A nanobody against a Roseitalea DUF2285 domain-containing protein

The target, a DUF2285 domain-containing protein from Roseitalea: MRAYRDLAPTDEMLTGYDRRCFKLYIMLIDADDAGVPWDDSYPHLFDEPIGAHRQQAERRHRSHLHRARWMTAAGYRQLL

The starting binder, a 119-residue nanobody: EVQLLESGGGLVQPGGSLRLSCAASGRTDSIFLMAWFRQAPGKERELVSEIIRRRYIRYADSVKGRFTISRDNSKNTLYLQMNSLKPEDTAVYYCNALVFDDGVFYRYWGQGTLVTVSS

Residues are numbered sequentially along each chain, not by an antibody scheme. The site is mostly helical. At the outset, the binder's Phe32 and Leu33 (CDR1), Ile52 and Tyr56 (CDR2), and Leu98, Phe100 and Phe105 (CDR3) cover a largely nonpolar patch made of the target's Phe22, Ile26, Thr72, Ala73, Tyr76, Leu79 and Leu80. The binder's Arg53 and Arg55 form salt bridges with the target's Asp30 and Asp33.

Every structure and outcome here is a computational prediction, and none comes from an assay. Each design makes substitutions in the incumbent, the best binder so far, and is compared with it.

Design 1. Introducing Phe100Leu into the binder decreases its predicted affinity for the target. In the incumbent, this CDR3 phenylalanine rests against the target's Phe22. Leucine is still hydrophobic but lacks a flat aromatic face, which may matter beside another ring. The variant cannot be placed reliably on the target, so its contacts are unknown.

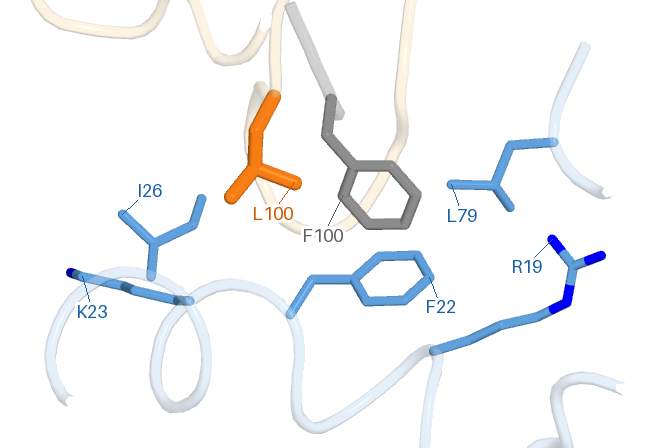
Phe100Leu beside the target's Phe22 and Ile26, with the old side chain in gray, the new one in orange and target residues in blue. Each close-up shows one of several predicted models, with close polar atoms joined by dashes; the description keeps to bonds found in a majority of the models.

Design 2. The Phe32Ile + Ile52Phe + Leu98Tyr mutant is expected to bind far less avidly than the incumbent. The binder's Phe32 spans the target's Phe22, Ile26, Thr72 and Tyr76, while Ile52 meets Thr72 and Tyr76, and Leu98 meets Leu80. Shrinking the first and enlarging the other two could spoil a close fit, but no dependable binding mode emerges to show it.

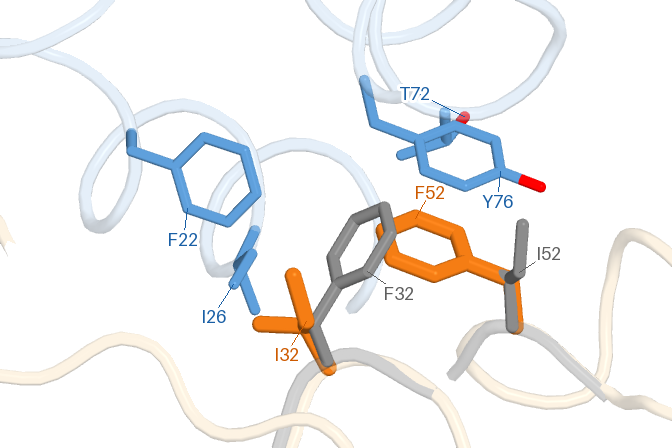
Phe32Ile + Ile52Phe, overlaid on the incumbent's pose, with the target's Phe22, Ile26, Thr72 and Tyr76.

Design 3. Phe32Asp + Gly103Tyr + Phe105His greatly weakens predicted binding, and the complex becomes uncertain. Both of these binder phenylalanines touch the target's Phe22 and Tyr76, whereas Gly103 only grazes its Arg19. Burying polar groups, especially a carboxylate, against that patch would probably be costly, though the substitutions cannot be judged separately.

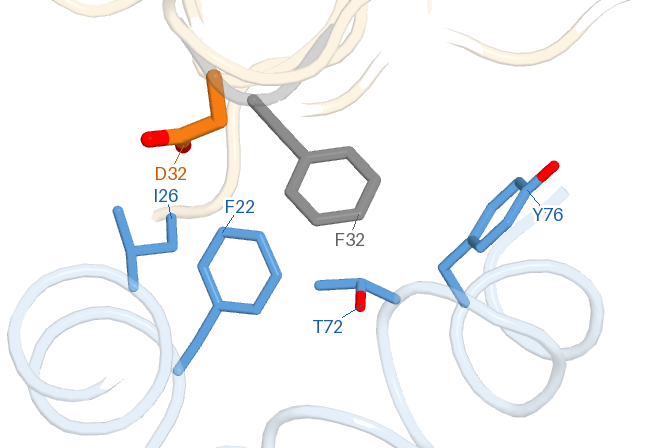
Phe32Asp among the target's Phe22, Ile26, Thr72 and Tyr76.

Design 4. Should Arg58Lys + Phe100Ala be made, recognition of the target is predicted to deteriorate. Lysine keeps the positive charge that CDR2 holds near the target's Arg77, while alanine removes the ring that meets the target's Phe22. No trustworthy complex results, but design 1 makes the lost ring the likelier cause.

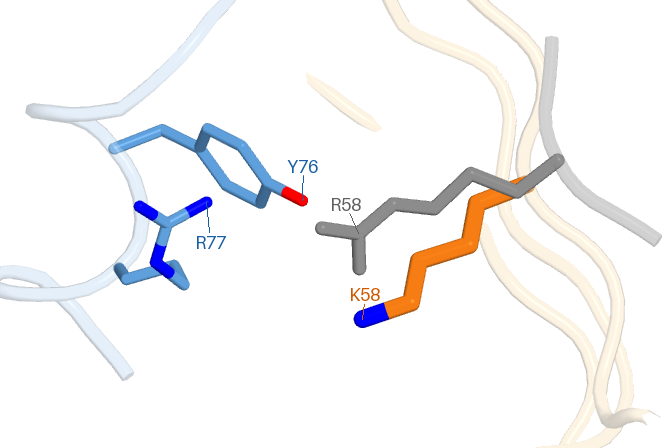
Arg58Lys near the target's Tyr76 and Arg77.

Design 5. Following Phe32Val + Ile52Leu + Leu98Tyr, the binder is predicted to bind much more weakly. The positions are those of design 2, and again the binder's placement is unresolved. A gentler change at 52 does not help, which casts suspicion on the small side chain at 32, the tyrosine at 98, or both.

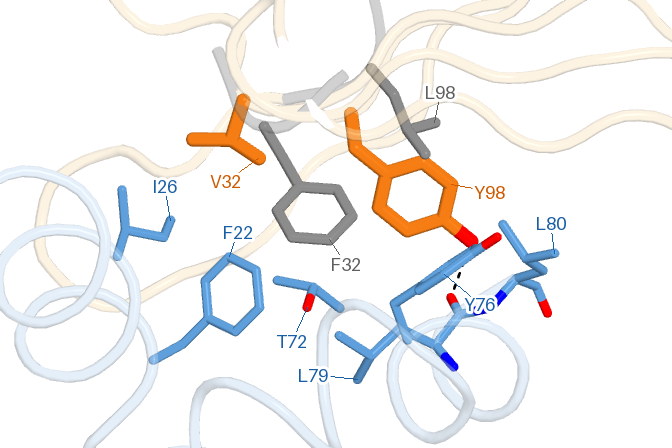
Phe32Val + Leu98Tyr with the target's Phe22, Ile26, Thr72, Tyr76, Leu79 and Leu80.

Design 6. Introducing Arg58Lys + Val104Ser + Phe105Leu increases predicted affinity. The binder's Leu105 reaches the target's Phe22, Tyr76, Leu79 and Leu80 just as phenylalanine does, so a ring seems unnecessary here. Ser104 brushes the target's Arg19, where valine has no lasting contact, and Lys58 stays near the like-charged Arg77. These small differences do not explain the gain. All three substitutions enter the incumbent.

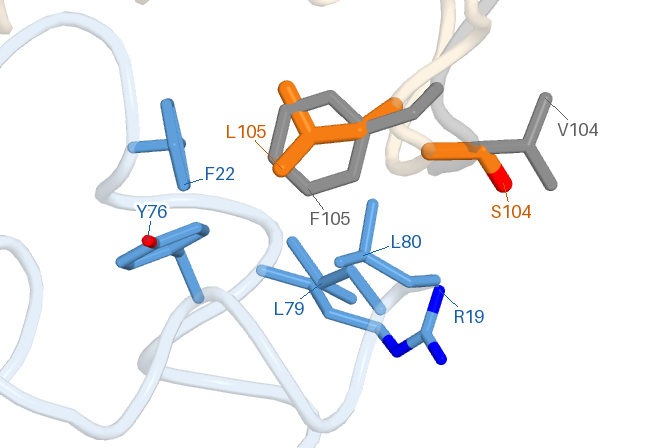
Val104Ser + Phe105Leu with the target's Arg19, Phe22, Tyr76, Leu79 and Leu80.

Design 7. The Gly103Leu mutant should, by prediction, bind more avidly than the incumbent. The glycine in CDR3 already makes a backbone hydrogen bond to the target's Arg19. Leucine keeps it and lays a side chain against the same residue. Arginine has a hydrocarbon stem beneath its charged tip, and covering that stem plausibly supplies the gain. Leu103 is carried forward.

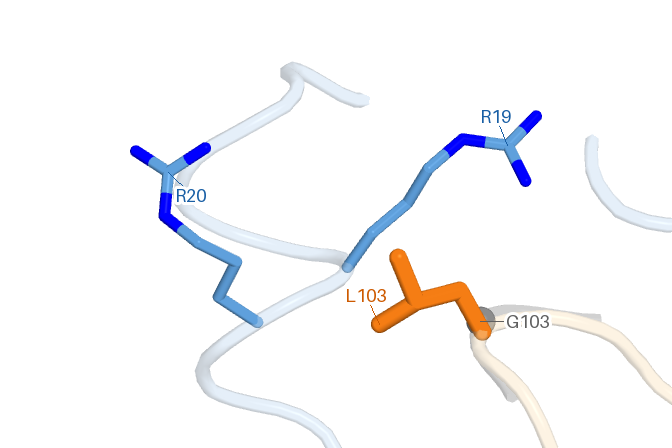
Gly103Leu beside the target's Arg19 and Arg20.

Design 8. Phe32Arg + Leu33Ile sharply weakens computed binding. Both CDR1 residues ordinarily lean on the target's Tyr76, with Phe32 also covering Phe22, Ile26 and Thr72. Arginine brings a charge into this mostly nonpolar area, and isoleucine branches closer to the backbone than leucine. Either could disturb the fit, and the modelled complex is too uncertain to say which.

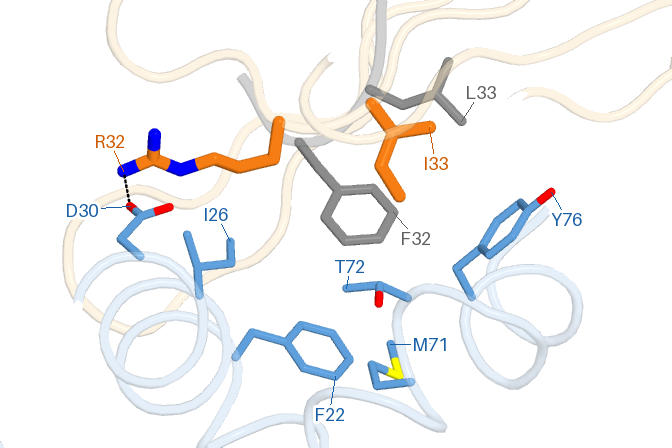
Phe32Arg + Leu33Ile with the target's Phe22, Ile26, Thr72 and Tyr76.

Design 9. Should Arg53Tyr + Leu103Gln be made, predicted recognition deteriorates severely. Tyr53 in CDR2 hydrogen-bonds to the target's Asp30 and Ile26 backbone and touches Ile29, but gives up the salt bridge to Asp30, which the binder's Arg54 takes over. Gln103 keeps the backbone bond to the target's Arg19 and also reaches Arg20. Meanwhile, the binder's Ile52 loses Thr72 and its Leu98 loses Tyr76, so the new contacts may come at the expense of central packing.

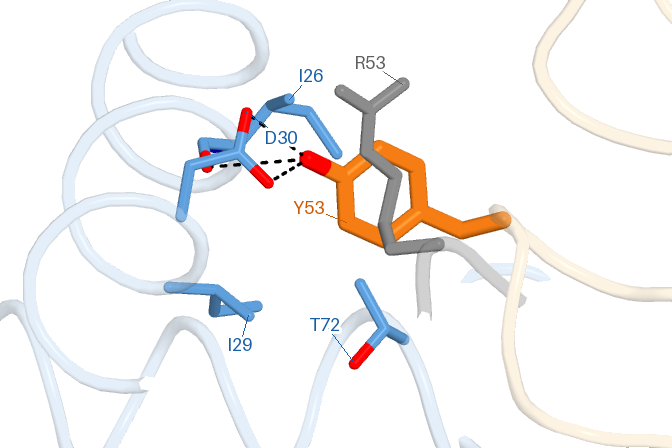
Arg53Tyr with the target's Ile26, Ile29, Asp30 and Thr72.

Design 10. Following Tyr56Asn + Asp101Glu, the binder binds more strongly in the model. In CDR2, the tyrosine lies against the target's Ala73, while asparagine only skims Thr72 and Ala73. Neither acid at CDR3 position 101 makes a persistent contact. The contacts offer no clear reason for the improvement, but both substitutions are kept.

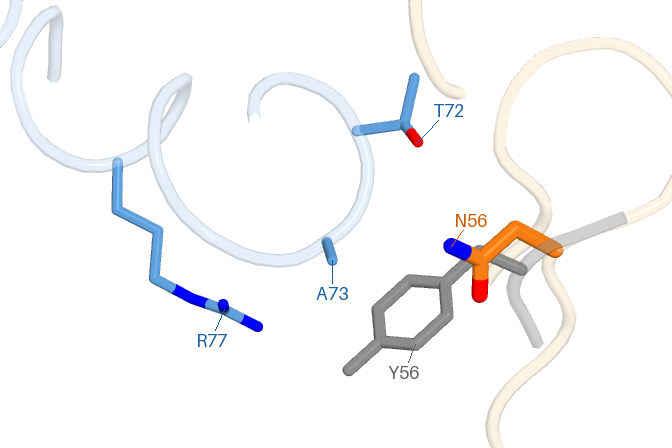
Tyr56Asn near the target's Thr72, Ala73 and Arg77.

Design 11. Introducing Phe100Leu into the present incumbent greatly decreases its predicted affinity. This time the complex is interpretable, and leucine still touches the target's Phe22. Together with design 1, this suggests that mere contact is insufficient and that the ring's breadth or aromatic character matters.

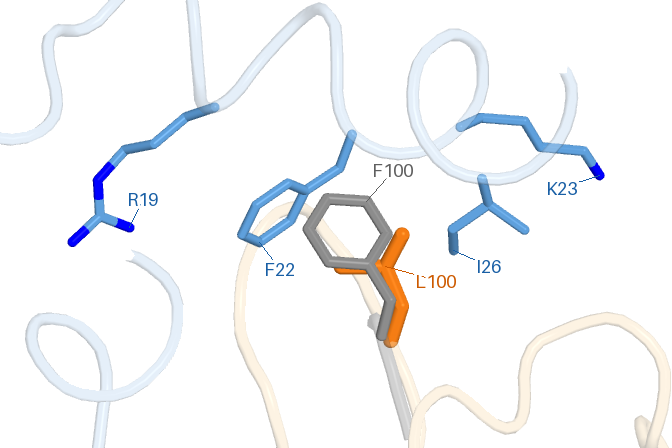
Phe100Leu with the target's Arg19, Phe22, Lys23 and Ile26.

Design 12. The Ser30Asp mutant is expected to bind about as well as the incumbent. This CDR1 serine has no regular partner, and aspartate gains a salt bridge to the target's Lys23. Such pairs often add little when exposed, because both charges are already well served by water. The incumbent keeps its serine.

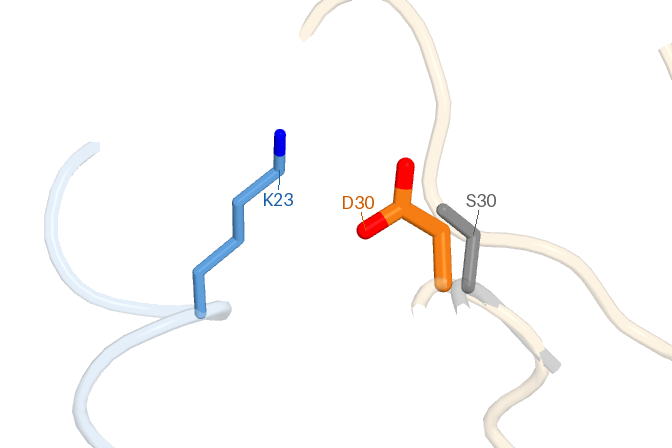
Ser30Asp beside the target's Lys23.

Design 13. Leu98Tyr + Phe100Glu + Leu105Lys drastically weakens predicted binding and leaves no credible arrangement of the complex. The original CDR3 side chains together cover the target's Phe22, Tyr76, Leu79 and Leu80. Two become charged and the third bulkier, which probably suits this nonpolar surface poorly.

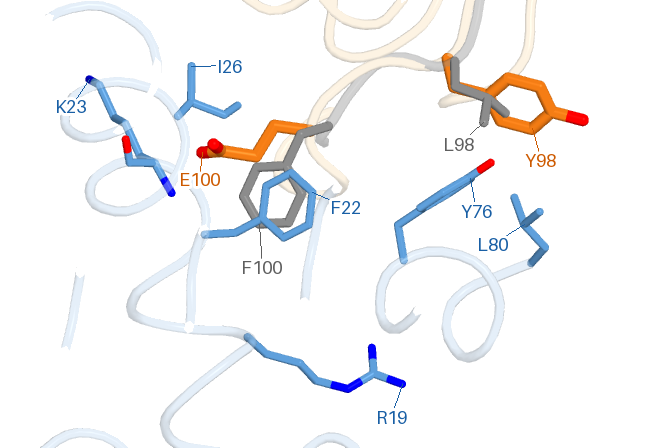
Leu98Tyr + Phe100Glu, overlaid on the incumbent's pose, with the target's Phe22, Ile26, Tyr76 and Leu80.

Design 14. Should Ser104Tyr be made, recognition is expected to deteriorate. The binder's serine lightly touches the target's Arg19 and Leu79, while tyrosine retains only the glancing contact with Arg19. The ring finds no new partner, although so small a change in contacts leaves the loss largely unexplained.

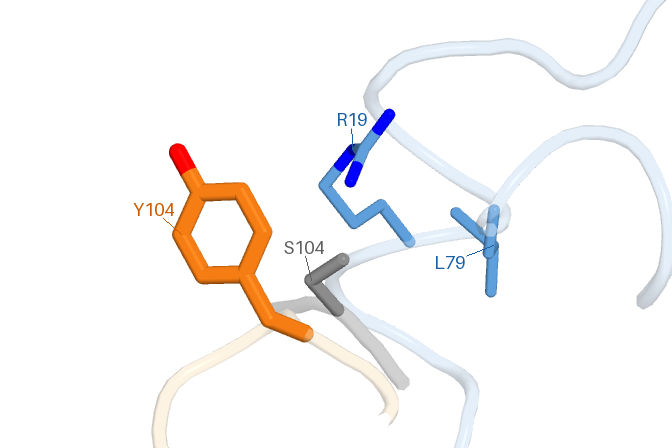
Ser104Tyr near the target's Arg19 and Leu79.

Design 15. Following Phe32Val + Ile52Leu + Leu103Tyr, predicted binding is far weaker. Val32 keeps the target's Phe22 and Ile26 but misses Thr72 and Tyr76, and the binder's Leu52 and Leu105 also lose Tyr76. Tyr103 retains the target's Arg20 but forfeits Arg19, including the backbone bond. New hydrogen bonds from the binder's Glu50 to Tyr76 and from Lys58 to the Ala73 backbone apparently cannot compensate.

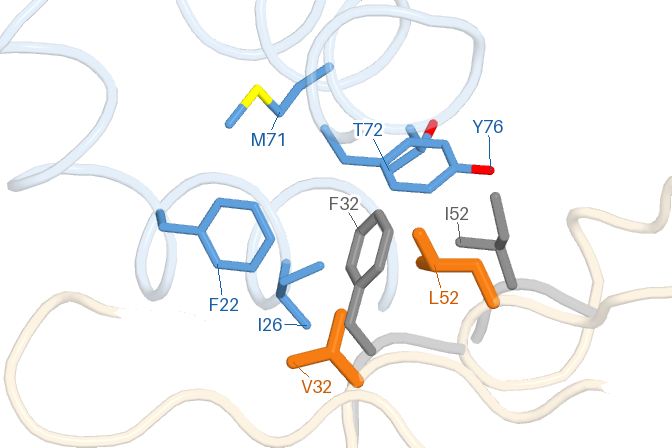
Phe32Val + Ile52Leu with the target's Phe22, Ile26, Met71, Thr72 and Tyr76.

Design 16. Introducing Asn56Tyr + Lys58His + Leu105Met decreases predicted affinity. Tyr56 settles against the target's Thr72, His58 removes the like-charge pairing with its Arg77, and the binder's Phe100 gains Leu79. Met105 keeps the target's Phe22, Leu79 and Leu80 but loses Tyr76. Several of these changes look helpful, so the contacts do not account well for the result.

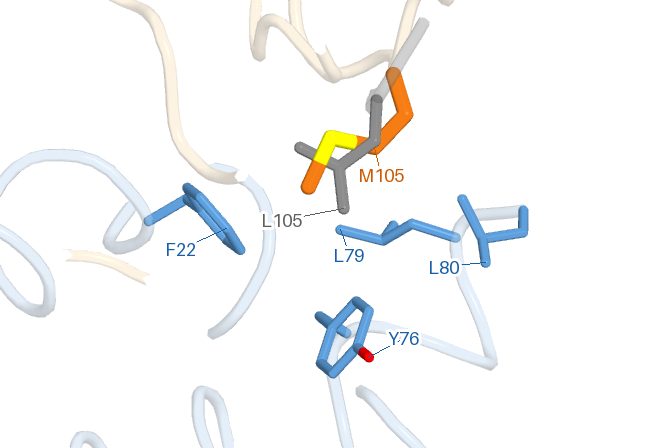
Leu105Met with the target's Phe22, Tyr76, Leu79 and Leu80.

Design 17. The Leu103Pro mutant is expected to bind less avidly than the incumbent. Leucine lies along the target's Arg19 and Arg20 and makes the backbone bond to Arg19, whereas proline only grazes Arg19 and Leu79. Proline lacks an amide hydrogen and restricts the loop's shape, and either could explain the lost bond. A new contact between the binder's Arg53 and the target's Ile29 seems not to offset this.

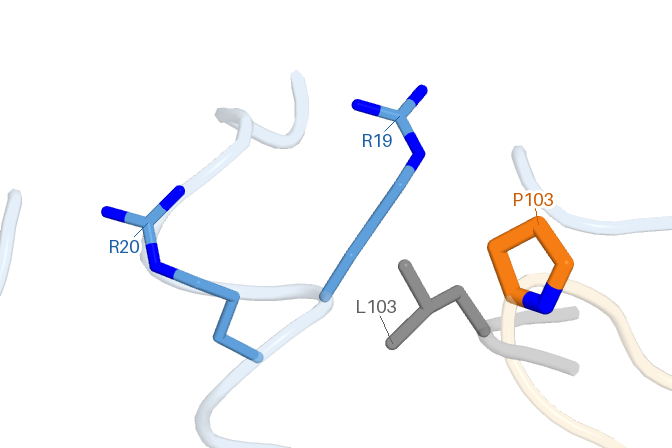
Leu103Pro beside the target's Arg19 and Arg20.

Design 18. Arg55Tyr + Leu103Val + Leu105Ala improves predicted binding. Tyr55 still rests against the target's Asp33, though without arginine's hydrogen bond to its backbone. Val103 preserves leucine's interactions with the target's Arg19 and Arg20, while Ala105 keeps only Leu79. Elsewhere, the binder's Phe32 exchanges Phe22 and Ile26 for Met71, its Glu50 hydrogen-bonds to Tyr76, its Arg53 gains Ile29, and its Leu98 leaves Tyr76. The binder may be seating itself differently, and no single substitution can take the credit. All three are kept.

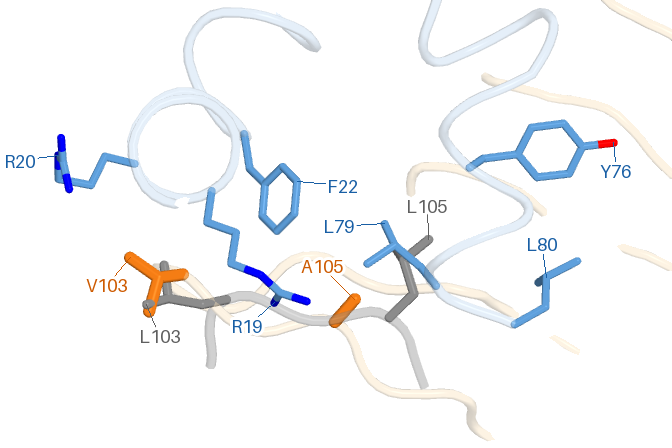
Leu103Val + Leu105Ala with the target's Arg19, Arg20, Phe22, Tyr76, Leu79 and Leu80.

Design 18 is the best overall, with a confidently modelled interface and predicted binding far better than the starting binder's. It carries Arg55Tyr + Tyr56Asn + Arg58Lys + Asp101Glu + Gly103Val + Val104Ser + Phe105Ala.

Its sequence is: EVQLLESGGGLVQPGGSLRLSCAASGRTDSIFLMAWFRQAPGKERELVSEIIRRYNIKYADSVKGRFTISRDNSKNTLYLQMNSLKPEDTAVYYCNALVFEDVSAYRYWGQGTLVTVSS

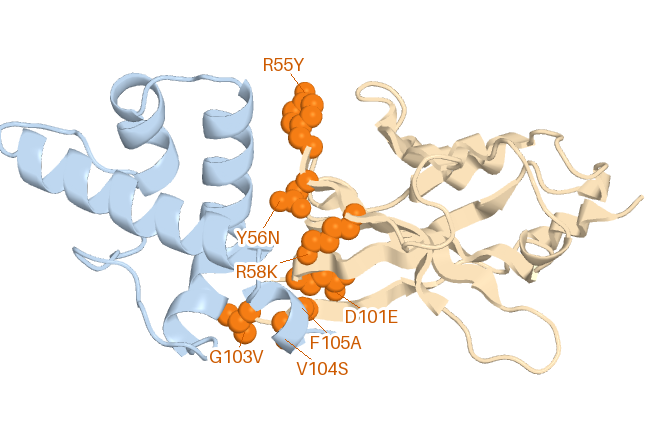
The whole final complex, with the target in pale blue, the binder in pale orange and side chains that differ from the start as orange spheres.

The predictions favor a binder that covers this target's nonpolar patch with well-fitted hydrophobic side chains. The clearest case is Phe100, which in the final complex meets the target's Phe22, Ile26 and Leu79. They also favor keeping the binder's Phe32, Leu33 and Ile52 around the target's Tyr76, and Leu98 by its Leu79, though these positions change only in combinations. At 103 they favor leucine or valine, with the backbone bond to the target's Arg19 intact. Position 105 accepts leucine or even alanine, and serine is preferred to tyrosine at 104.

Around this core, the favored design pairs the binder's Arg53 with the target's Asp30, sets Tyr55 against its Asp33, and hydrogen-bonds Glu50 and Lys58 to its Tyr76. The predictions argue against losing the ring at 100 or placing proline at 103. Less directly, they discourage small side chains at 32, tyrosine at 98, and charges at 32, 100 or 105, and they give no reason to add a salt bridge to the target's Lys23.